The binder covers a patch of strands and loops on a DUF6263 family protein from Sphingobacterium, where hydrophobic side chains lie among acidic and polar ones. It is a nanobody, numbered sequentially along its chain, as is the target. Every structure and outcome here is computed, with nothing measured in a lab.

Target: MEKMFTTQYPDYAIAPGESWTEENELPEFNAVAKTTYTFVEKNNQGYKFNISGSVIDNEGKTVGETKGYTISDPKTLLTIYTQSETDLEVSGAKLKTSMELKKL

Starting nanobody: QVQLQESGGGLVQAGGSLRLSCAASGSTSSILVMGWYRQAPGKEREFVAAIDIVGTTNYADSVKGRFTISRDNAKNTVYLQMNSLKPEDTAVYYCAVRLIHNILRAYWGQGTQVTVSS

Co-folded model of the target and the binder:
Amino acid sequence: MEKMFTTQYPDYAIAPGESWTEENELPEFNAVAKTTYTFVEKNNQGYKFNISGSVIDNEGKTVGETKGYTISDPKTLLTIYTQSETDLEVSGAKLKTSMELKKL
Amino acid sequence: QVQLQESGGGLVQAGGSLRLSCAASGSTSSILVMGWYRQAPGKEREFVAAIDIVGTTNYADSVKGRFTISRDNAKNTVYLQMNSLKPEDTAVYYCAVRLIHNILRAYWGQGTQVTVSS
């Protein structure tokens, strides 16, 4: 059974500087996550995308922010590397976390 | 990795009650929220209830006042008390968690069947 979260890429070609946004409902928090991916460049490791995200509650308040980047294999588009940092407010508590993912 | 084990499903007459349990094991220290979704045949999976690490609860409108979610932090276990059950509550109920380091991904249990007869 596949458990991986897969980033959804657009079905059209993109150029450096172009971006797209995904929305994800988070009903556990009465919130929606809006994540913008911006294509930065193809480098010697692969395609690099910047990640900029926000979590917005049902009153329009920003309760979370994420920033980071990912590198994808240019042939398969599978993630090779991700680094991100997230600030999040959950029920009044402020949380800060970071993530780094490396493909073996 | 986090593993989820659900229990407590079954057959019950309308107006009756059931209590579902979901125990989490593995890398549980990063769990931000635990909850329940359900999926009836031919329908999309829908949110039911959740409880976060500080005890704040959230419920779908269709279950408010009838279902109560609670948590035992020492056991990393969440419970769903389902009262005043209706035939429309018939579904497979899935335990779900979200982790602090990736809130966009939910991890799911295998599900437990709840059937409410009229």

Each design is compared with the reference, the best one so far, which at first is the starting nanobody.

I need a binder at least as good as the reference. Is a design with L32Y, A50Y, T56L and I103V predicted to clear that bar? No, it falls far short, with no reliable placement on the target. In the reference, binder Leu32 lies against target Phe29 and Val90, and binder Ala50 against target Glu28. Tyrosines may crowd these spots, and T56L removes a hydroxyl from beside target Ser91, but no single change can be blamed.

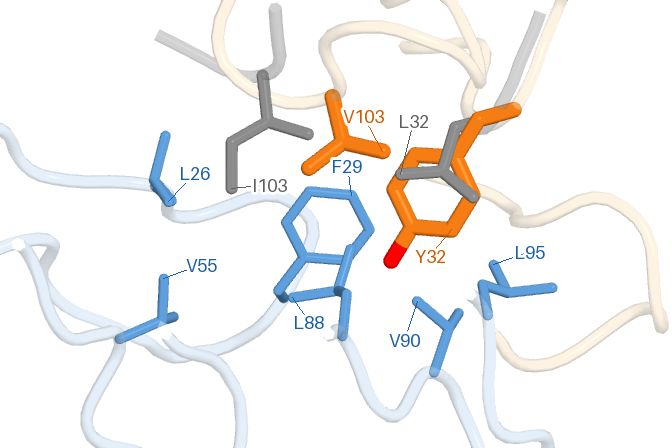
L32Y and I103V overlaid on the earlier pose near target Leu26, Phe29, Leu88 and Val90, with old side chains gray, new ones orange and target residues blue. Dashes in these pictures mark polar contacts in a single prediction; only those that persist from model to model count as bonds in the text.

True or false: N58T, R98N, L104W and R105L together weaken predicted binding. True, greatly, and the complex becomes uncertain. The reference's Arg98 forms a salt bridge with target Glu28, and its Asn58 hydrogen-bonds to target Asn30 and the nearby backbone. Shorter replacements may not reach these partners.

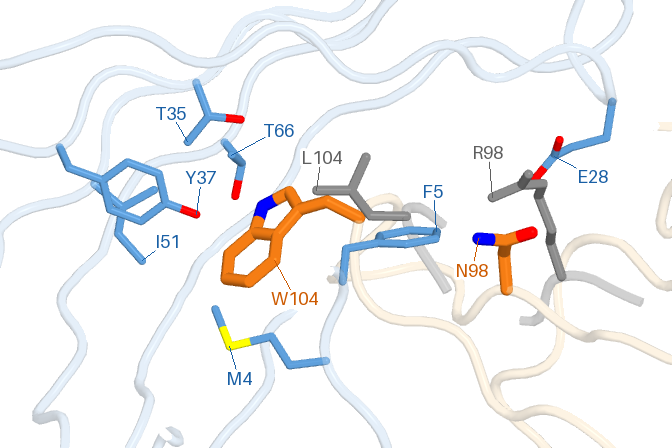
L104W and R98N with target Met4, Phe5 and Glu28.

Imagine a design that differs from the reference only by D52W, V54A, I100L and I103K. How would its predicted affinity compare? Much lower, with no trustworthy binding mode. Tryptophan adds bulk beside target Val90 and Ser91, while lysine brings a charge to target Leu26 and Leu88. Either could be costly.

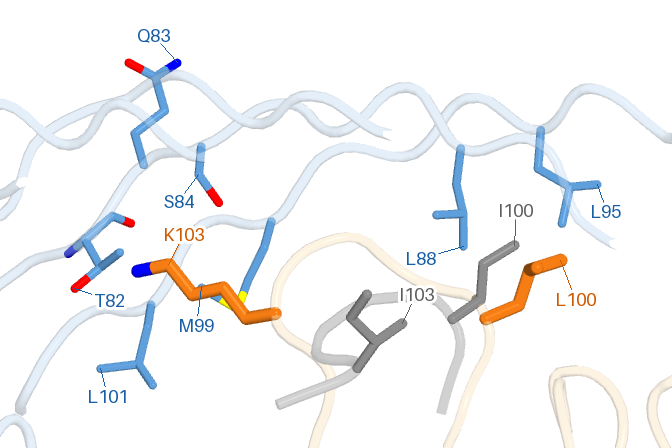
I103K and I100L overlaid on the earlier pose near target Leu88, Leu95 and Met99.

Up, down or flat: predicted binding after R98K? Far down, leaving the docking unsettled. Binder Arg98 rests on target Leu26 while pairing with target Glu28. Lysine keeps the charge, so arginine's reach and its flat, hydrogen-bonding guanidinium group probably matter too.

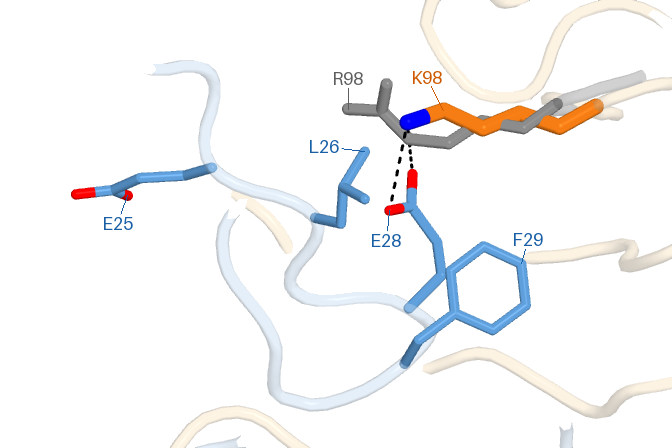
R98K with target Leu26, Glu28 and Phe29.

Is I103Y expected to do at least as well as the reference? Yes, it surpasses it and becomes the new reference. In CDR3, isoleucine touches target Leu26 and Leu88. Tyrosine keeps those contacts, extends to target Val55 and Thr86, and hydrogen-bonds to target Thr66. A ring tipped with a hydroxyl seems to suit this partly greasy, partly polar surface.

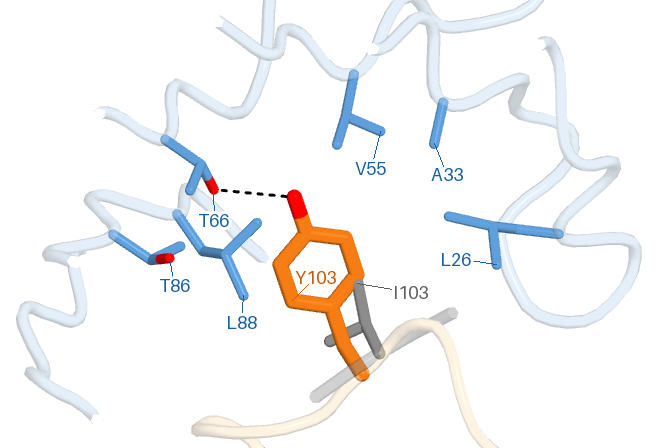
I103Y with target Leu26, Val55, Thr66, Thr86 and Leu88.

True or false: D52E is predicted to bind less tightly than the reference. True. Like aspartate, this CDR2 glutamate touches target Val90 and hydrogen-bonds to target Ser91, but it also reaches target Phe29. Pushing a negative charge toward that aromatic ring and the neighboring Glu28 may cost more than the contact gains.

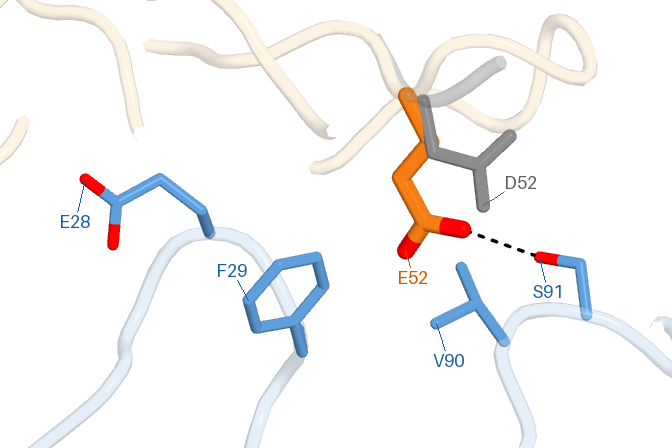
D52E with target Glu28, Phe29, Val90 and Ser91.

Suppose a design carries T56I, I100P, Y103I and L104I. Where would its modelled affinity stand? Far below the reference's, without a dependable pose. The changes remove the side chains that hydrogen-bond to target Ser91 and Thr66. Proline may also bend CDR3 away from target Leu95 and Thr97.

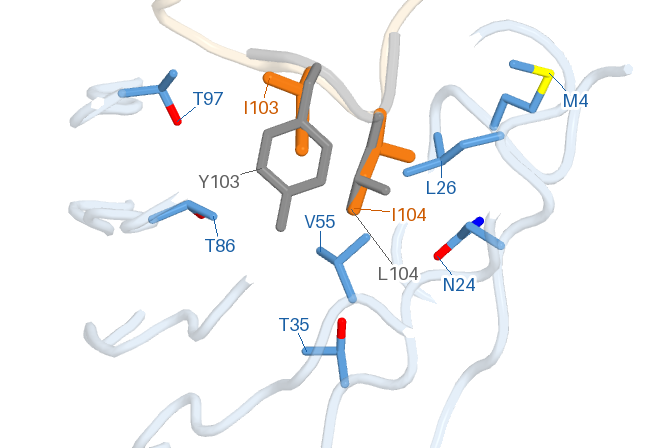
Y103I and L104I with target Asn24, Leu26, Val55 and Thr86.

Does predicted binding rise, fall or hold after N58G, R98K, H101T and R105S? It falls steeply, and no convincing complex emerges. R98K is already damaging alone. Glycine also strips away the side chain that bonds to target Asn30 and the Pro27 backbone, while H101T alters a contact with target Thr97.

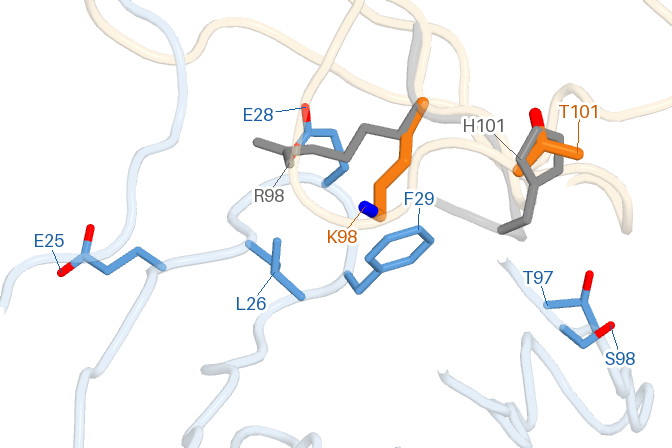
R98K and H101T overlaid on the earlier pose near target Glu28 and Thr97.

I want to match the reference or beat it. Are L32I, A50R, I53L and Y103N predicted to manage that? No, they miss by a wide margin, and the binder's position is unclear. Asparagine probably cannot span tyrosine's footprint from target Leu26 to Thr86, and arginine may not fit where the binder's small Ala50 meets target Glu28.

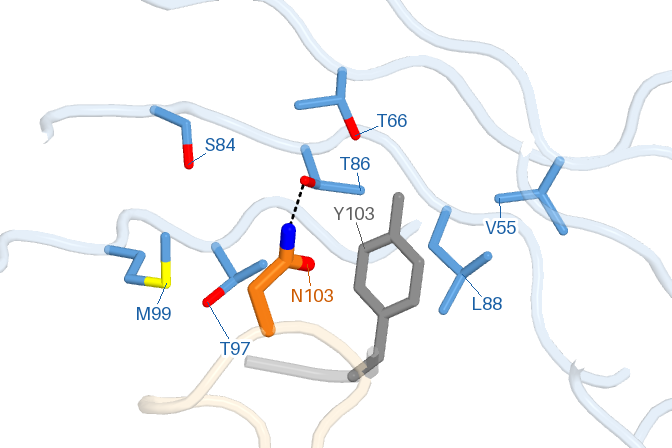
Y103N with target Val55, Thr66, Thr86 and Leu88.

True or false: V33W loosens the modelled binding. True, severely, leaving no credible arrangement of the two chains. Binder Val33, in CDR1, sits against target Glu28 and Phe29. Several binder side chains converge on that glutamate, so there is probably no room for tryptophan.

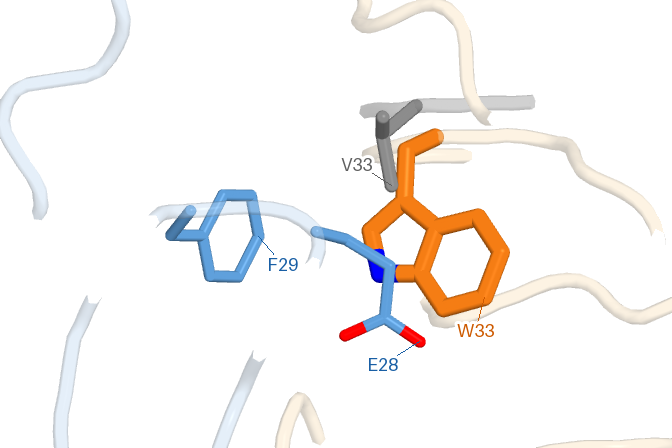
V33W with target Glu28 and Phe29.

Picture the reference with only I100V changed. How would its predicted affinity compare? It is roughly unchanged, and the reference keeps its isoleucine. Both side chains touch target Leu95 and Thr97, so the extra carbon appears to contribute little.

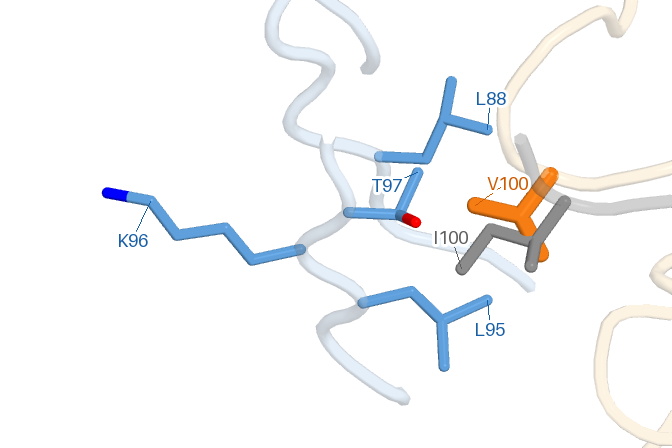
I100V with target Leu88, Leu95 and Thr97.

Up, down or flat: computed binding after L32A, V54I, R98D and Y103L? Sharply down, with the pose in doubt. Aspartate replaces the salt bridge to target Glu28 with a like charge, which should repel. Alanine offers less surface to target Phe29 and Val90, and leucine has no hydroxyl for target Thr66.

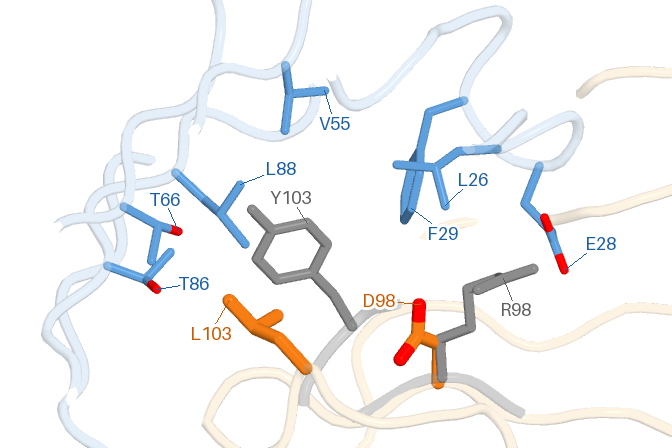
Y103L and R98D overlaid on the earlier pose near target Leu26, Glu28 and Thr66.

Is L104D predicted to meet the standard set by the reference? Yes, it exceeds it and is carried forward. Leucine only grazes target Asn24, Leu26, Ala33 and Thr35, whereas aspartate settles against Asn24. Binder Tyr103 meanwhile trades target Leu26 for Ala33. A short polar residue may suit this spot better than a loosely held hydrophobic one.

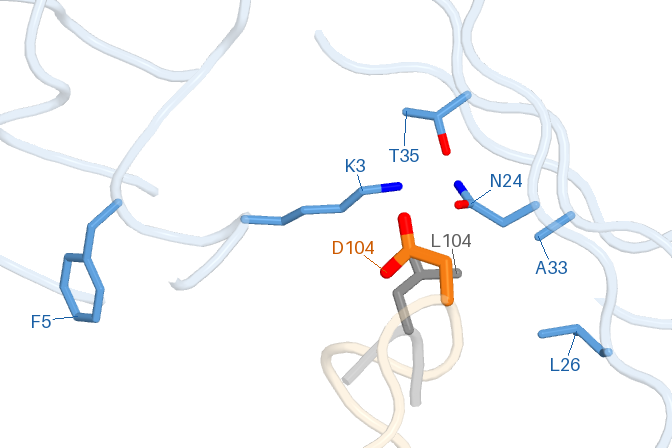
L104D with target Asn24, Leu26, Ala33 and Thr35.

True or false: R98F lowers the expected affinity. True, by a lot, and the binder finds no well-defined seat. Phenylalanine could in principle cover target Leu26, but it cannot form arginine's salt bridge with target Glu28. Hydrophobic contact alone seems insufficient here.

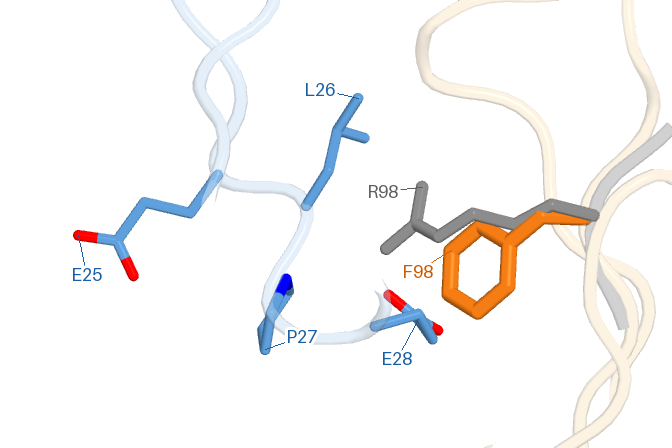
R98F overlaid on the earlier pose near target Leu26, Pro27 and Glu28.

Imagine making D52I, D104G, R105V and A106P together. What happens to predicted affinity? It drops a long way, with no reliable complex. The side chains that bond to target Ser91 and lean on target Asn24 are both gone. Binder Arg105 and Ala106 have little or no target contact, though replacing them could reshape CDR3.

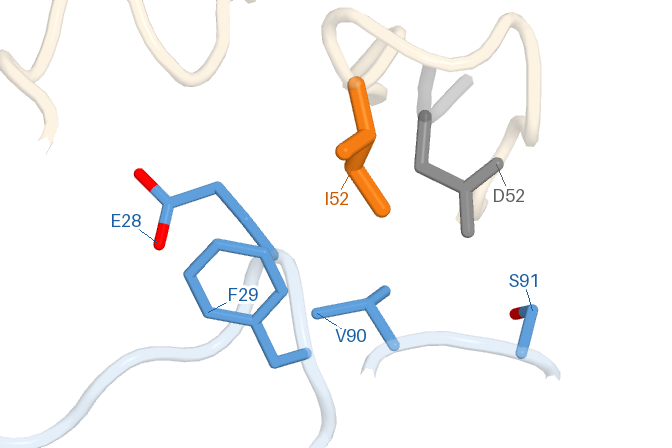
D52I with target Phe29, Val90 and Ser91.

Up, down or flat: modelled binding after D104G alone? Far down, and the docking is again uncertain. Glycine has no side chain to set against target Asn24, and its flexibility may unsettle the neighboring Tyr103 of the binder.

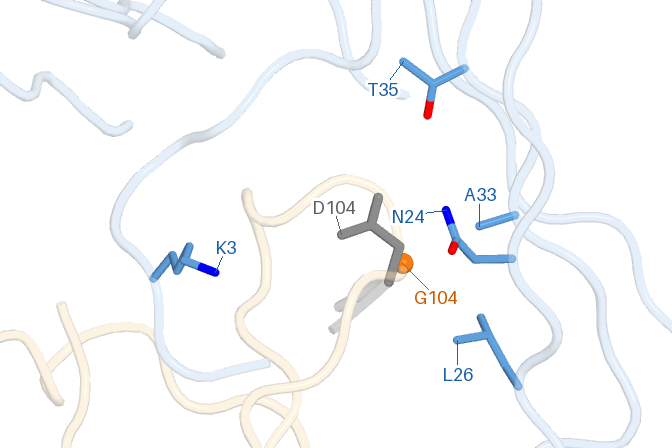
D104G with target Lys3, Asn24 and Leu26.

I need nothing weaker than the reference. Is D104N predicted to qualify? No, it falls short. Asparagine keeps aspartate's contact with target Asn24, and binder Tyr107 even picks up target Met4. The lost charge may matter in this setting, but the contacts do not explain the decline.

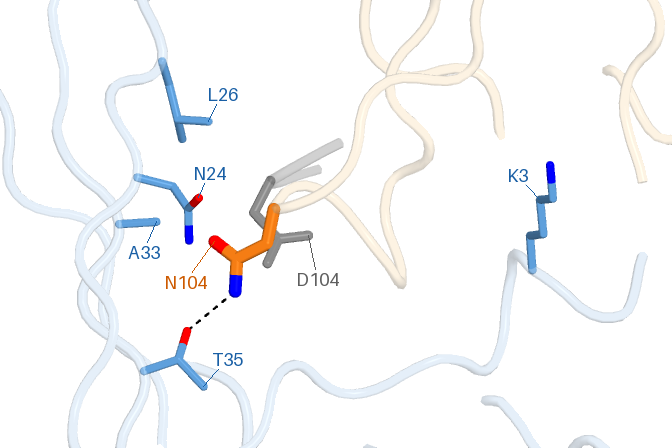
D104N with target Lys3, Asn24 and Thr35.

True or false: L32M, V33T, Y103R and Y107I give weaker predicted binding. True, much weaker, with no clear binding mode. Arginine puts a charge where tyrosine meets target Ala33, Val55 and Leu88. That is a plausible cause, though the changes at binder positions 32 and 33 could also disturb contact with target Phe29.

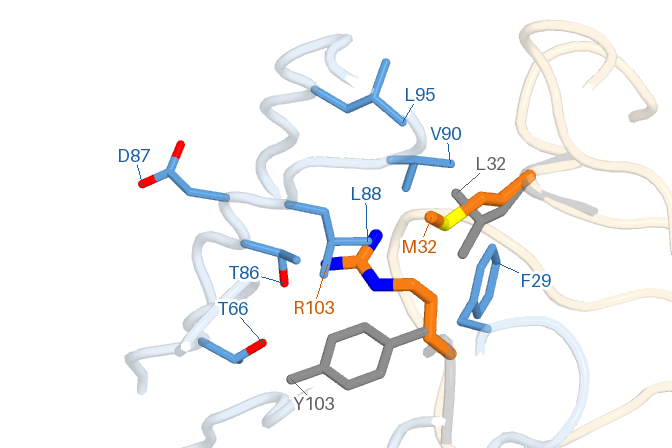
Y103R and L32M overlaid on the earlier pose near target Phe29, Thr66 and Leu88.

Suppose the reference takes on V33S, D52M, I100L and D104T. How would its predicted affinity compare? It is higher, and these changes are kept. Serine stays against target Glu28 but gives up Phe29. Methionine loses the hydrogen bond to target Ser91 and lies across Glu28, Phe29 and Val90. Leucine adds target Leu88 to Leu95 and Thr97, while threonine keeps target Asn24. Elsewhere, binder Val54 gains target Val90 and binder Tyr103 releases target Leu88. Better hydrophobic coverage may explain the gain, but no change can be credited alone.

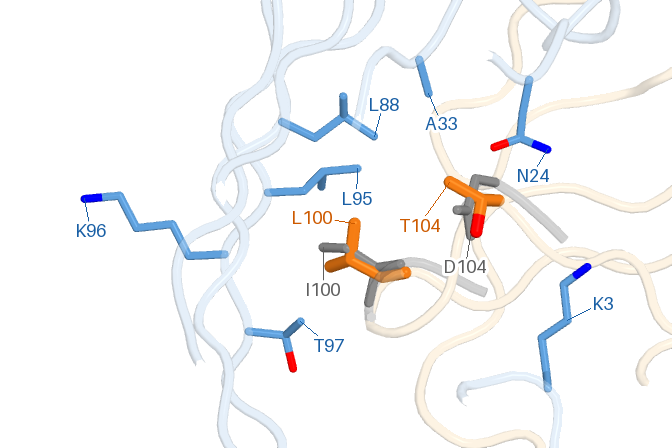
I100L and D104T with target Asn24, Leu88, Leu95 and Thr97.

That design is the best overall. It differs from the start by V33S, D52M, I100L, I103Y and L104T, has a confidently modelled interface, and is predicted to bind far better.

Final nanobody: QVQLQESGGGLVQAGGSLRLSCAASGSTSSILSMGWYRQAPGKEREFVAAIMIVGTTNYADSVKGRFTISRDNAKNTVYLQMNSLKPEDTAVYYCAVRLLHNYTRAYWGQGTQVTVSS

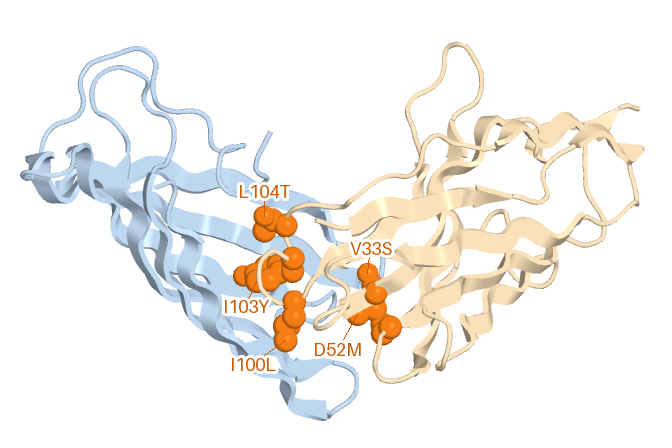
The final complex, with the target pale blue, the binder pale orange and side chains that differ from the start as orange spheres.

What does this target want from a binder? The predictions favor arginine at binder position 98, paired with target Glu28; neither lysine nor phenylalanine substitutes. They favor tyrosine at 103, covering the strands around target Val55 and Thr86 and bonding to Thr66. Binder Tyr37, Phe47, Ala50 and Asn58 enclose target Pro27 and Glu28, and binder Thr56 bonds to target Ser91, though none of these is tested alone.

Around that core, the best design uses aliphatic side chains at binder positions 32, 52, 54 and 100 to cover target Phe29, Leu88, Val90 and Leu95, with some latitude in size at 100. A small residue suits binder position 33. At 104, facing target Asn24, the predictions favor a short polar side chain, aspartate or, alongside other changes, threonine, while asparagine does less well than aspartate. They argue against tryptophan at 33, glutamate at 52, glycine at 104 and any of the tested replacements for Arg98.